# Mutating a nanobody against a halobacterial ArsR-type protein

The target was the HTH arsR-type domain-containing protein from Halobacteria.

Target sequence: MDAVGDDELLALLEDEYARAIIAELTTGPMSVSELCTACEMSDPTAYRRLDRLVAADLVAERQAVDPDGHHYKRYVATVEDVTVTFVDGTYDIAVTRSSQDPADRFTDLFEGLS

Starting nanobody, numbered sequentially along the chain: QVQLVESGGGLVQPRGSLRLSCAASGFVSSILFMSWYRQAPGKEREMVSTIRIKDNRTNYSDSVKGRFTISRDNAKNTVYLHMNSLKPEDTAVYYCNAWGPTGDPWGQGTQVTVSS

Co-folded model of the target and the binder:
């Protein structure tokens, strides 16, 4: 039904690496390097999940430059709650996201504009 | 744009205290998180503490829990790091960072040196 279907949302939530990434990102924005250290995972493992989490709008990304002039990306969790409701032989999934402006998140994802 | 200016660093004796300040200016209403990071010579920059602007929920690295407190003055758009029981390993340049939809600017940093 959605652009990112209920099956993909469930698959992400079942994935231990995806859950660990979301949990860490609730504490504040993190780079991939920080996530890999905190979650004890490899760069490819983290990037693969982050791509899916961003596509599902559970995590937002931003490119930036640190004080030393190095380019990097940081991520933050936008998801607050996921609710699964079972009705009449099927289920629905509802996602509650932070009060951030969704347009700014989409703009940042595509153009880096806000 | 958001600009950040840190202040309050200096030389302090072990077990001493310091308060760092980070004043935010510009489009401050877009800020979602404010953080303190630090970087000691030869080490990678590490998160010290973060505060979520919408509800003031705080987080701390394990190395500073119970000794440091992050707080905020909404009227002044200023975030503080209250550092107590300072140790030589707290010696670092401390950076303020903001994160929001419009960017994640860094301050210039302020030196904290804890000497015996």
């Amino acid at each position: 039904m959605d652009a990112v279907g209920d099956d993909e949302l469930l698959a992400l939530l079942e994935d231990e690496y995806a859950r660990a990434i979301i949990a860490e990102l609730t504490t504040g924005p993190m780079s991939v390097s920080e996530l890999c250290t905190a979650c004890e995972m490899s760069d490819p493992t983290a990037y693969r999940r982050l791509d899916r989490l961003v596509a599902a709008d559970l995590v937002a990304e931003r490119q930036a430059v640190d004080p030393d002039g190095h380019h990097y990306k940081r991520y933050v969790a936008t998801v607050e709650d996921v609710t699964v409701t079972f009705v009449d032989g099927t289920y629905d999934i509802a996602v509650t996201r932070s009060s951030q402006d969704p347009a700014d998140r989409f703009t940042d994802l595509f153009e880096g504009l806000s | 744009q958001v600009q950040l200016v840190e202040s309050g660093g200096g030389l302090v004796q072990p077990r001493g205290s310091l308060r760092l300040s980070c004043a935010a200016s510009g489009f401050v209403s877009s800020i979602l998180f404010m953080s303190w990071y630090r970087q000691a010579p030869g080490k990678e920059r590490e998160m010290v503490s973060t505060i979520r602007i919408k509800d003031n929920r705080t987080n701390y690295s394990d190395s500073v829990k119970g000794r440091f407190t992050i707080s905020r003055d909404n009227a002044k758009n200023t975030v503080y790091l209250h550092m107590n029981s300072l140790k030589p390993e707290d010696t670092a340049v401390y950076y303020c960072n903001a994160w929001g939809p419009t960017g994640d600017p860094w301050g210039q940093g302020t030196q904290v040196t804890v000497s015996s």

All structures and binding effects described here were computed, and none was measured.

## Step 1: W99D

The binder's W99, in CDR3, lay against target P29, R62, V76 and Q100. With aspartate there, the design scored below the starting nanobody, which remained the reference, the best design so far.

The variant could not be placed reliably on the target. Aspartate might seem a good partner for R62, but it probably could not replace a broad ring covering proline and valine.

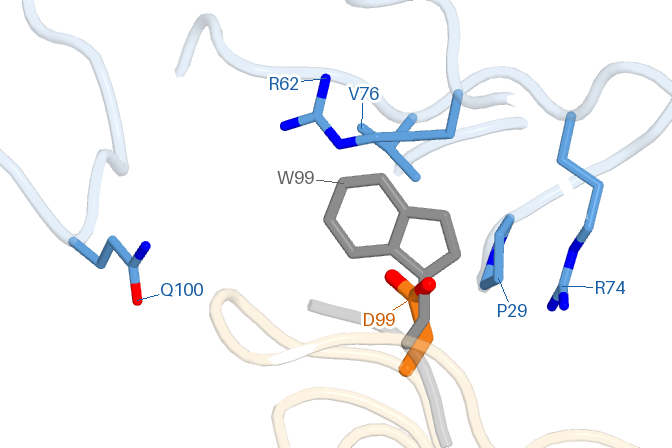
W99D near target P29, R62, V76 and Q100, with the old side chain gray, the new one orange and target residues blue. Dashes in these pictures mark polar contacts in a single prediction; the text counts only contacts that most of the models share.

## Step 2: F33S and R52E

In the binder's CDR1, F33 rested on target G28, P29 and V76, while R52 in CDR2 grazed target T26. The pair scored below the reference and was dropped.

No dependable complex emerged. Serine would leave the G28–P29 loop largely uncovered, a plausible cost, although the charge reversal at 52 may also have contributed.

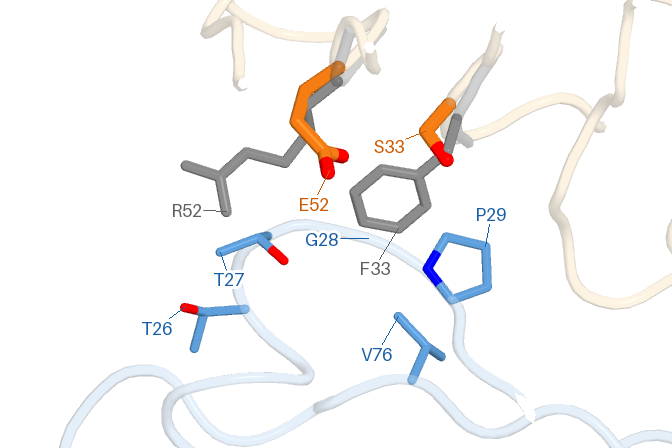
F33S and R52E overlaid on the reference pose, with target T26, G28, P29 and V76.

## Step 3: D104F

The binder's D104, in CDR3, leaned on target R74, formed a salt bridge with it and hydrogen-bonded to target Y72. Phenylalanine scored below the reference and was not kept.

The binding geometry became uncertain. A phenyl ring can lie against arginine, but it offers neither a negative charge nor a good hydrogen-bond acceptor, so the loss of the carboxylate was the likely problem.

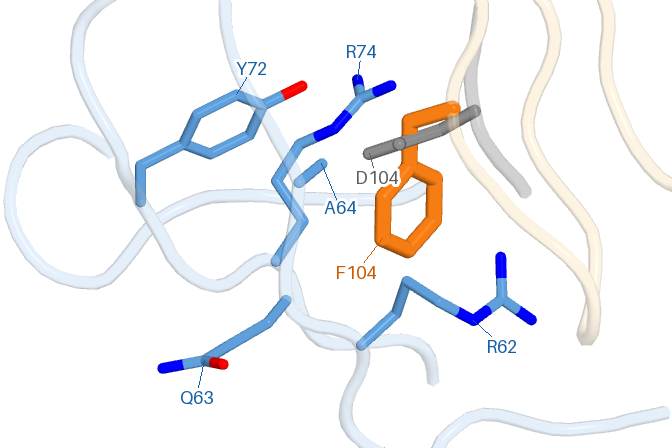
D104F overlaid on the reference pose, among target R62, Y72 and R74.

## Step 4: G103L and D104Q

These mutations changed neighbors in CDR3: G103, whose backbone hydrogen-bonded to target R62, and D104, the partner of target Y72 and R74. Together they scored below the reference, which stayed in place.

There was no trustworthy pose to inspect. Glutamine can still hydrogen-bond but cannot make a salt bridge, which suggested that charge mattered at 104, though leucine's effect was not separated out.

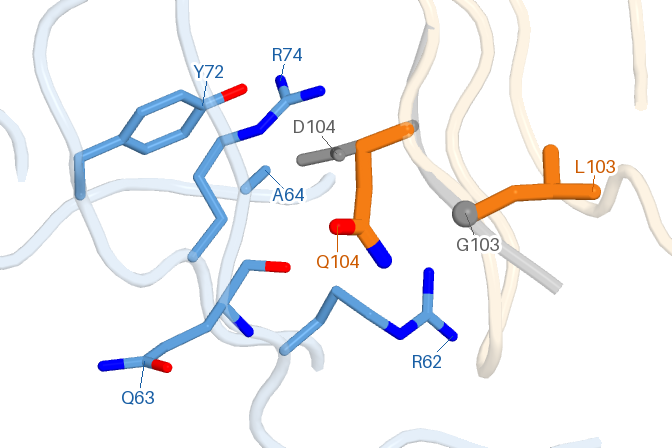
G103L and D104Q superposed on the reference pose, beside target R62, Y72 and R74.

## Step 5: L32R and W99F

The binder's L32, in CDR1, touched target Q100, and W99 covered target P29, R62, V76 and Q100. This variant scored above the starting design and became the reference.

F99 held on to P29, R62 and V76, while R32 only brushed target V76, A77, S98 and Q100. Elsewhere, binder F33 reached target T27 and framework W106 gained a hydrogen bond to the backbone of target V65, but D104 lost its bond to target Y72. A smaller aromatic ring apparently sufficed at 99, although neither mutation could be credited alone.

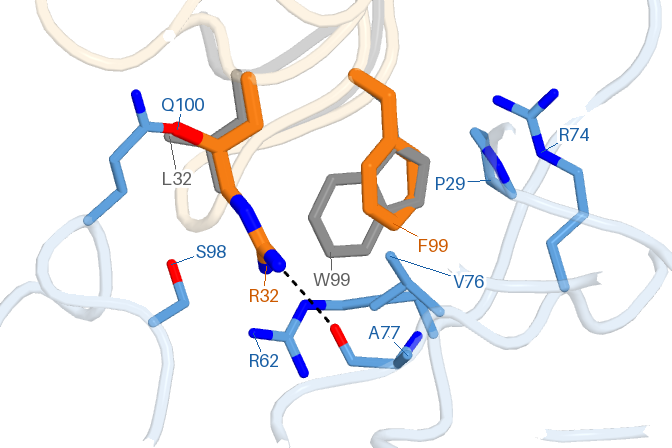
L32R and W99F with target P29, R62, V76, S98 and Q100.

## Step 6: R52S, P101L and D104I

Binder R52 made light contact with target T26, as did CDR3's P101 with target R62 and Q100. D104 sat against target A64 and paired with R74. The combination scored far below the reference and was discarded.

The nanobody had no convincing placement. Isoleucine removed the acid facing R74, echoing step 3, and losing proline's restraint on the loop or the arginine at 52 may have added to the cost.

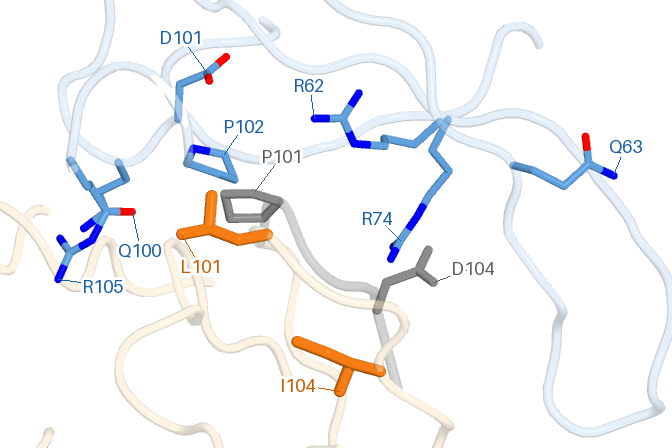
P101L and D104I laid onto the reference pose, near target R62, R74 and Q100.

## Step 7: F33Y and G100V

Binder F33 lay along target T27, G28 and P29, and G100 in CDR3 just reached target R62. The result was a score below the reference, so neither mutation went forward.

Y33 contacted G28, P29 and V76, and the backbones of V100 and P101 hydrogen-bonded to R62. These reasonable-looking contacts did not explain the decline. An awkwardly buried hydroxyl or strain from a branched residue in the loop were both possible.

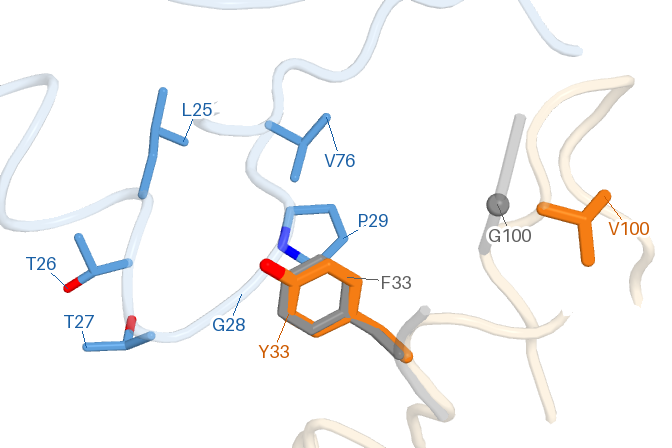
F33Y and G100V, with target T27, G28, P29 and V76.

## Step 8: R52H and N59S

Both mutations fell in CDR2, where R52 skimmed target T26 and N59 nestled against target T27 and hydrogen-bonded to it. The variant scored far below the reference and was set aside.

Its position on the target was unresolved. Both replacements are shorter and may have failed to reach the end of the helix that carries these threonines.

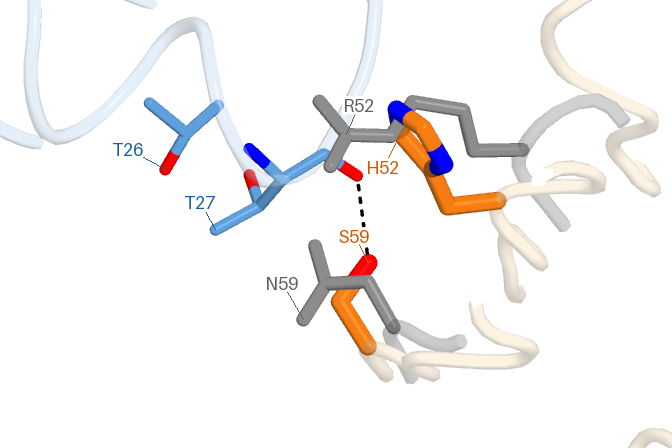
R52H and N59S beside target T26 and T27.

## Step 9: R32H, F33Y and N97D

Binder R32 loosely bordered target V76, A77, S98 and Q100, F33 covered target T27 through P29, and N97 in CDR3 hydrogen-bonded to target R74. Scoring far below the reference, this design went no further.

No reliable contacts could be read. An acid near R74 looks attractive, but with binder D104 already paired there, another charge might have been costly to bury. F33Y, shared with step 7, was also a suspect, and R32H could not be excluded.

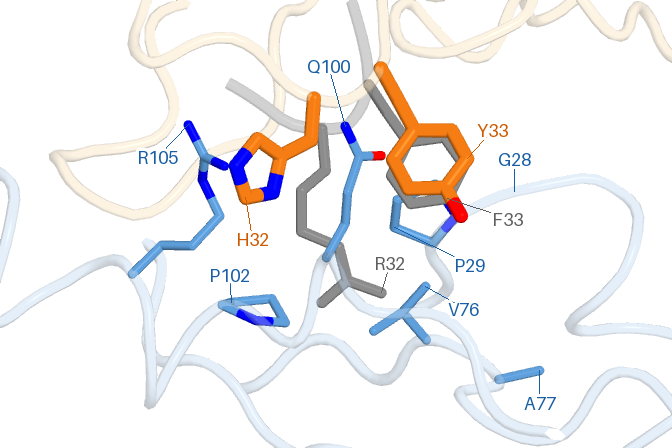
R32H and F33Y near target G28, P29, V76 and Q100.

## Step 10: R32Q, F99W and P101R

Binder F99 sat on target P29, R62 and V76. R32 had only glancing contacts around target S98, and P101 with target R62 and Q100. The mutations together scored above the reference, and all were carried forward.

The restored W99 kept the phenylalanine's partners and added target R74. Q32 grazed target S99, and R101 grazed R62 and S99. The backbone of binder G103 regained its bond to R62, while W106 lost its bond to target V65. The larger ring may have helped, as might a loop freed from proline.

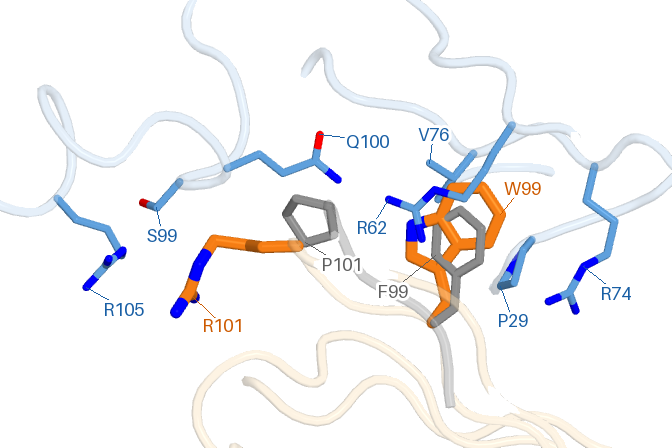
F99W and P101R among target P29, R62, R74, V76 and S99.

## Step 11: T50P

The binder's T50, at the start of CDR2, had only marginal contact with target T27 and G28. Proline scored far below the reference, and threonine stayed.

The complex was no longer well defined. Such light contacts hardly accounted for so large a drop. More likely proline, which lacks a backbone NH, disturbed the strand supporting CDR2.

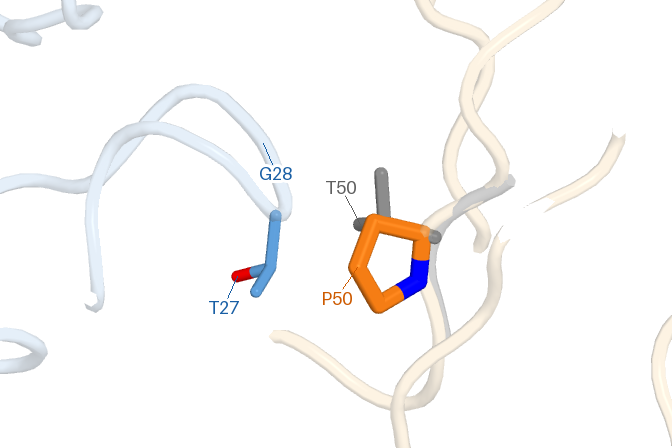
T50P overlaid on the reference pose, next to target T27 and G28.

## Step 12: G100S and T102D

In CDR3, G100 hydrogen-bonded through its backbone to target R62, while T102 had no consistent partner. This pair scored above the reference and replaced it.

S100 kept the backbone bond and D102 still made no lasting contact, so the interface offered no direct explanation. Serine may have steadied the loop, or the added negative charge may have suited a surface bearing R62 and R74.

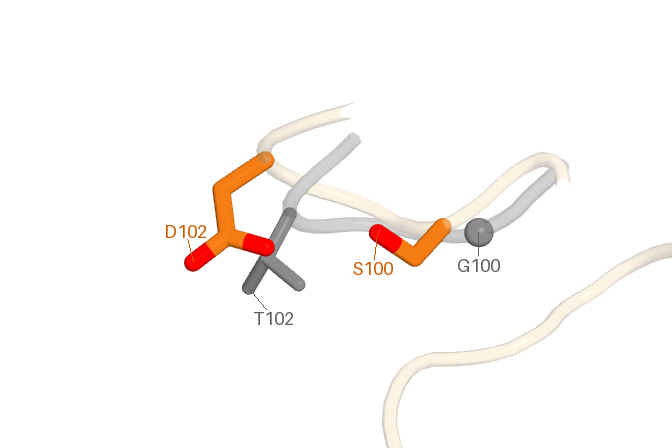
G100S and T102D in the binder, with no target residue close enough to draw.

## Step 13: F33D, R52K and D102S

Binder F33 rested on target T27, G28 and P29, R52 now hydrogen-bonded to the backbone of target T26, and D102 had no stable contact. The new design scored far below the reference and was rejected.

It yielded no credible pose. Aspartate would put a charge against a loop previously covered by a nonpolar ring, probably a substantial penalty. Lysine might also have missed arginine's backbone bond, but the effects could not be separated.

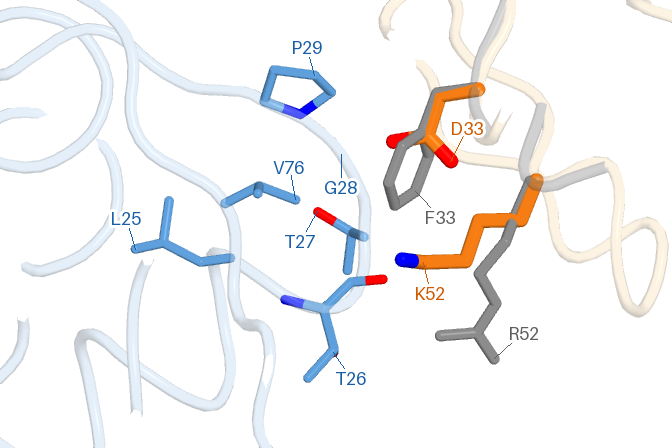
F33D and R52K superposed on the reference pose, with target T26, T27, G28 and P29.

## Step 14: G103Y

The binder's G103 engaged target R62 through a backbone hydrogen bond. Tyrosine scored above the reference and was adopted.

Y103 made the same bond and added no clear side-chain contact. The gain belonged to this mutation, but the contacts did not explain it; perhaps replacing glycine restricted the loop to a useful shape. Since a bulky residue was tolerated here, D104Q became the likelier cause of the decline in step 4.

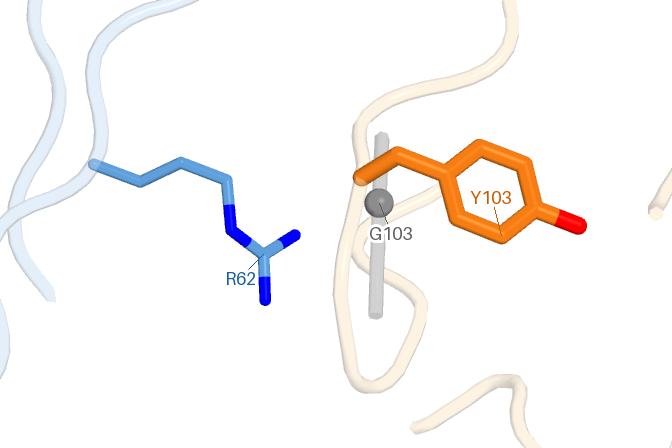
G103Y beside target R62.

## Step 15: W99F and D104S

Binder W99 spanned target P29, R62, R74 and V76. D104 by now formed salt bridges with target R62 and R74, lay against A64 and Y72, and hydrogen-bonded to Y72. Changing both gave a score far below the reference, which was retained.

The variant could not be positioned with any certainty. Phenylalanine at 99 had been tolerated in step 5, so suspicion fell mainly on serine, which is short and cannot balance the arginines' charge.

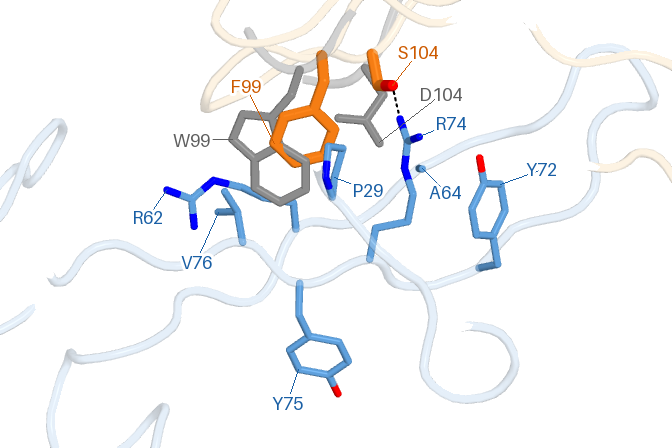
W99F and D104S with target P29, R62, Y72, R74 and V76.

## Step 16: T50N, S100Q and D102S

Binder T50 lightly touched target T27 through P29, the S100 backbone bonded to target R62, and D102 brushed that same arginine. This set scored far below the reference and was not retained.

Binder N50 hydrogen-bonded to the backbone of T27, and N59 traded its earlier T27 bond for one to that backbone. R52 lost its bond to target T26. The binder's Q100 and S102 only grazed R62, and its D104 lost the R62 salt bridge, although R101 gained contact with the target's own D104. The new contacts apparently did not compensate for a looser hold on R62 and T26.

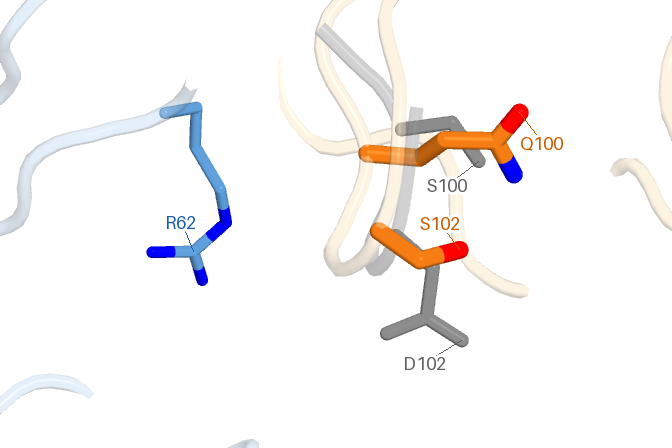
S100Q and D102S near target R62.

## Step 17: V28T, Q32R and N56G

None of the original binder residues, V28 and Q32 in CDR1 or N56 in CDR2, touched the target consistently. The variant scored about level with the reference, which stood.

R32 gained a hydrogen bond to target S98, while T28 and G56 stayed out of contact. A bond at the rim probably competed with water and brought little net benefit.

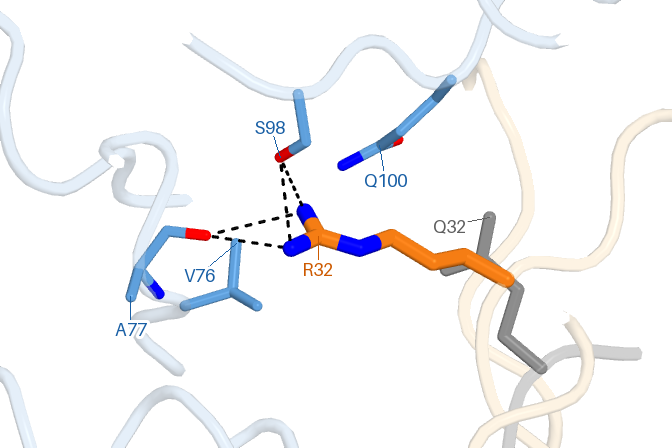
Q32R with target V76, A77, S98 and Q100.

## Step 18: F27H and V28T

The binder's F27 and V28, both in CDR1, had no persistent target partners. The score was essentially unchanged, and the reference was kept.

Neither H27 nor T28 engaged the target, suggesting that this stretch lay outside the binding surface and could accept more polar residues.

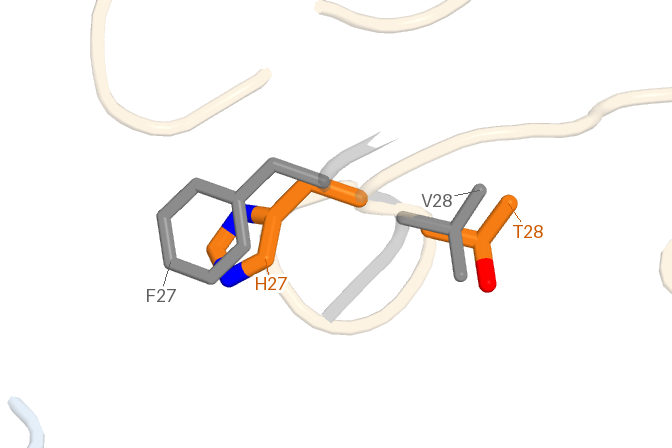
F27H and V28T in the binder, with no target residue near enough to show.

## The final design and what the predictions favor

The best design was the one from step 14, which scored far above the start, with a moderately confident predicted interface. It carried L32Q, G100S, P101R, T102D and G103Y, with position 99 back at tryptophan.

Final sequence: QVQLVESGGGLVQPRGSLRLSCAASGFVSSIQFMSWYRQAPGKEREMVSTIRIKDNRTNYSDSVKGRFTISRDNAKNTVYLHMNSLKPEDTAVYYCNAWSRDYDPWGQGTQVTVSS

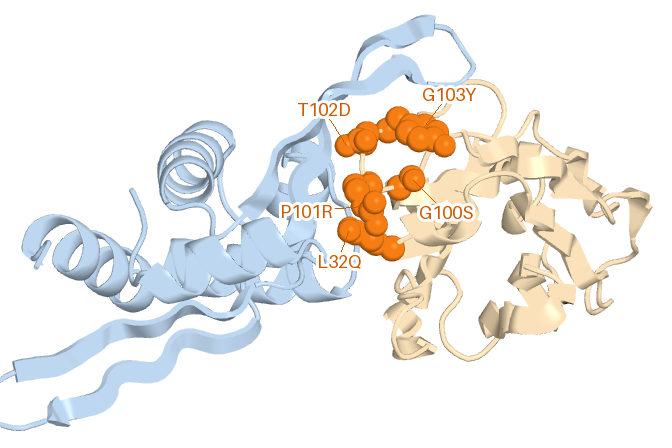
The whole final complex, with the target pale blue, the binder pale orange and side chains that differ from the start as orange spheres.

The predictions favor a binder organized around target R62 and R74. Aspartate at binder 104 pairs with both, and every variant that replaced it scored below its reference. The backbones of binder 100, 101 and 103 hydrogen-bond to R62, while Y37 and N97 do so to R74. The favored loop has a small serine at 100, arginine at 101, aspartate at 102 and tyrosine at 103, though only the tyrosine was tested alone.

Beside this polar center, the predictions favor aromatic cover for target G28, P29 and V76, with phenylalanine at binder 33 and tryptophan or phenylalanine at 99. Binder R52 and N59 supply hydrogen bonds to target T26 and T27. The salt bridge from binder K54 to target E80 and the contacts of framework R45, Y95 and W106 around target D66 and P67 complete the modelled interface, but those positions were never varied.

For predicted binding, the clearest things to avoid are removing the acid at 104, putting an acid at 99 and placing proline at 50. Combined mutations also caution against replacing F33, R52, N59 or N97, and against valine or glutamine at 100.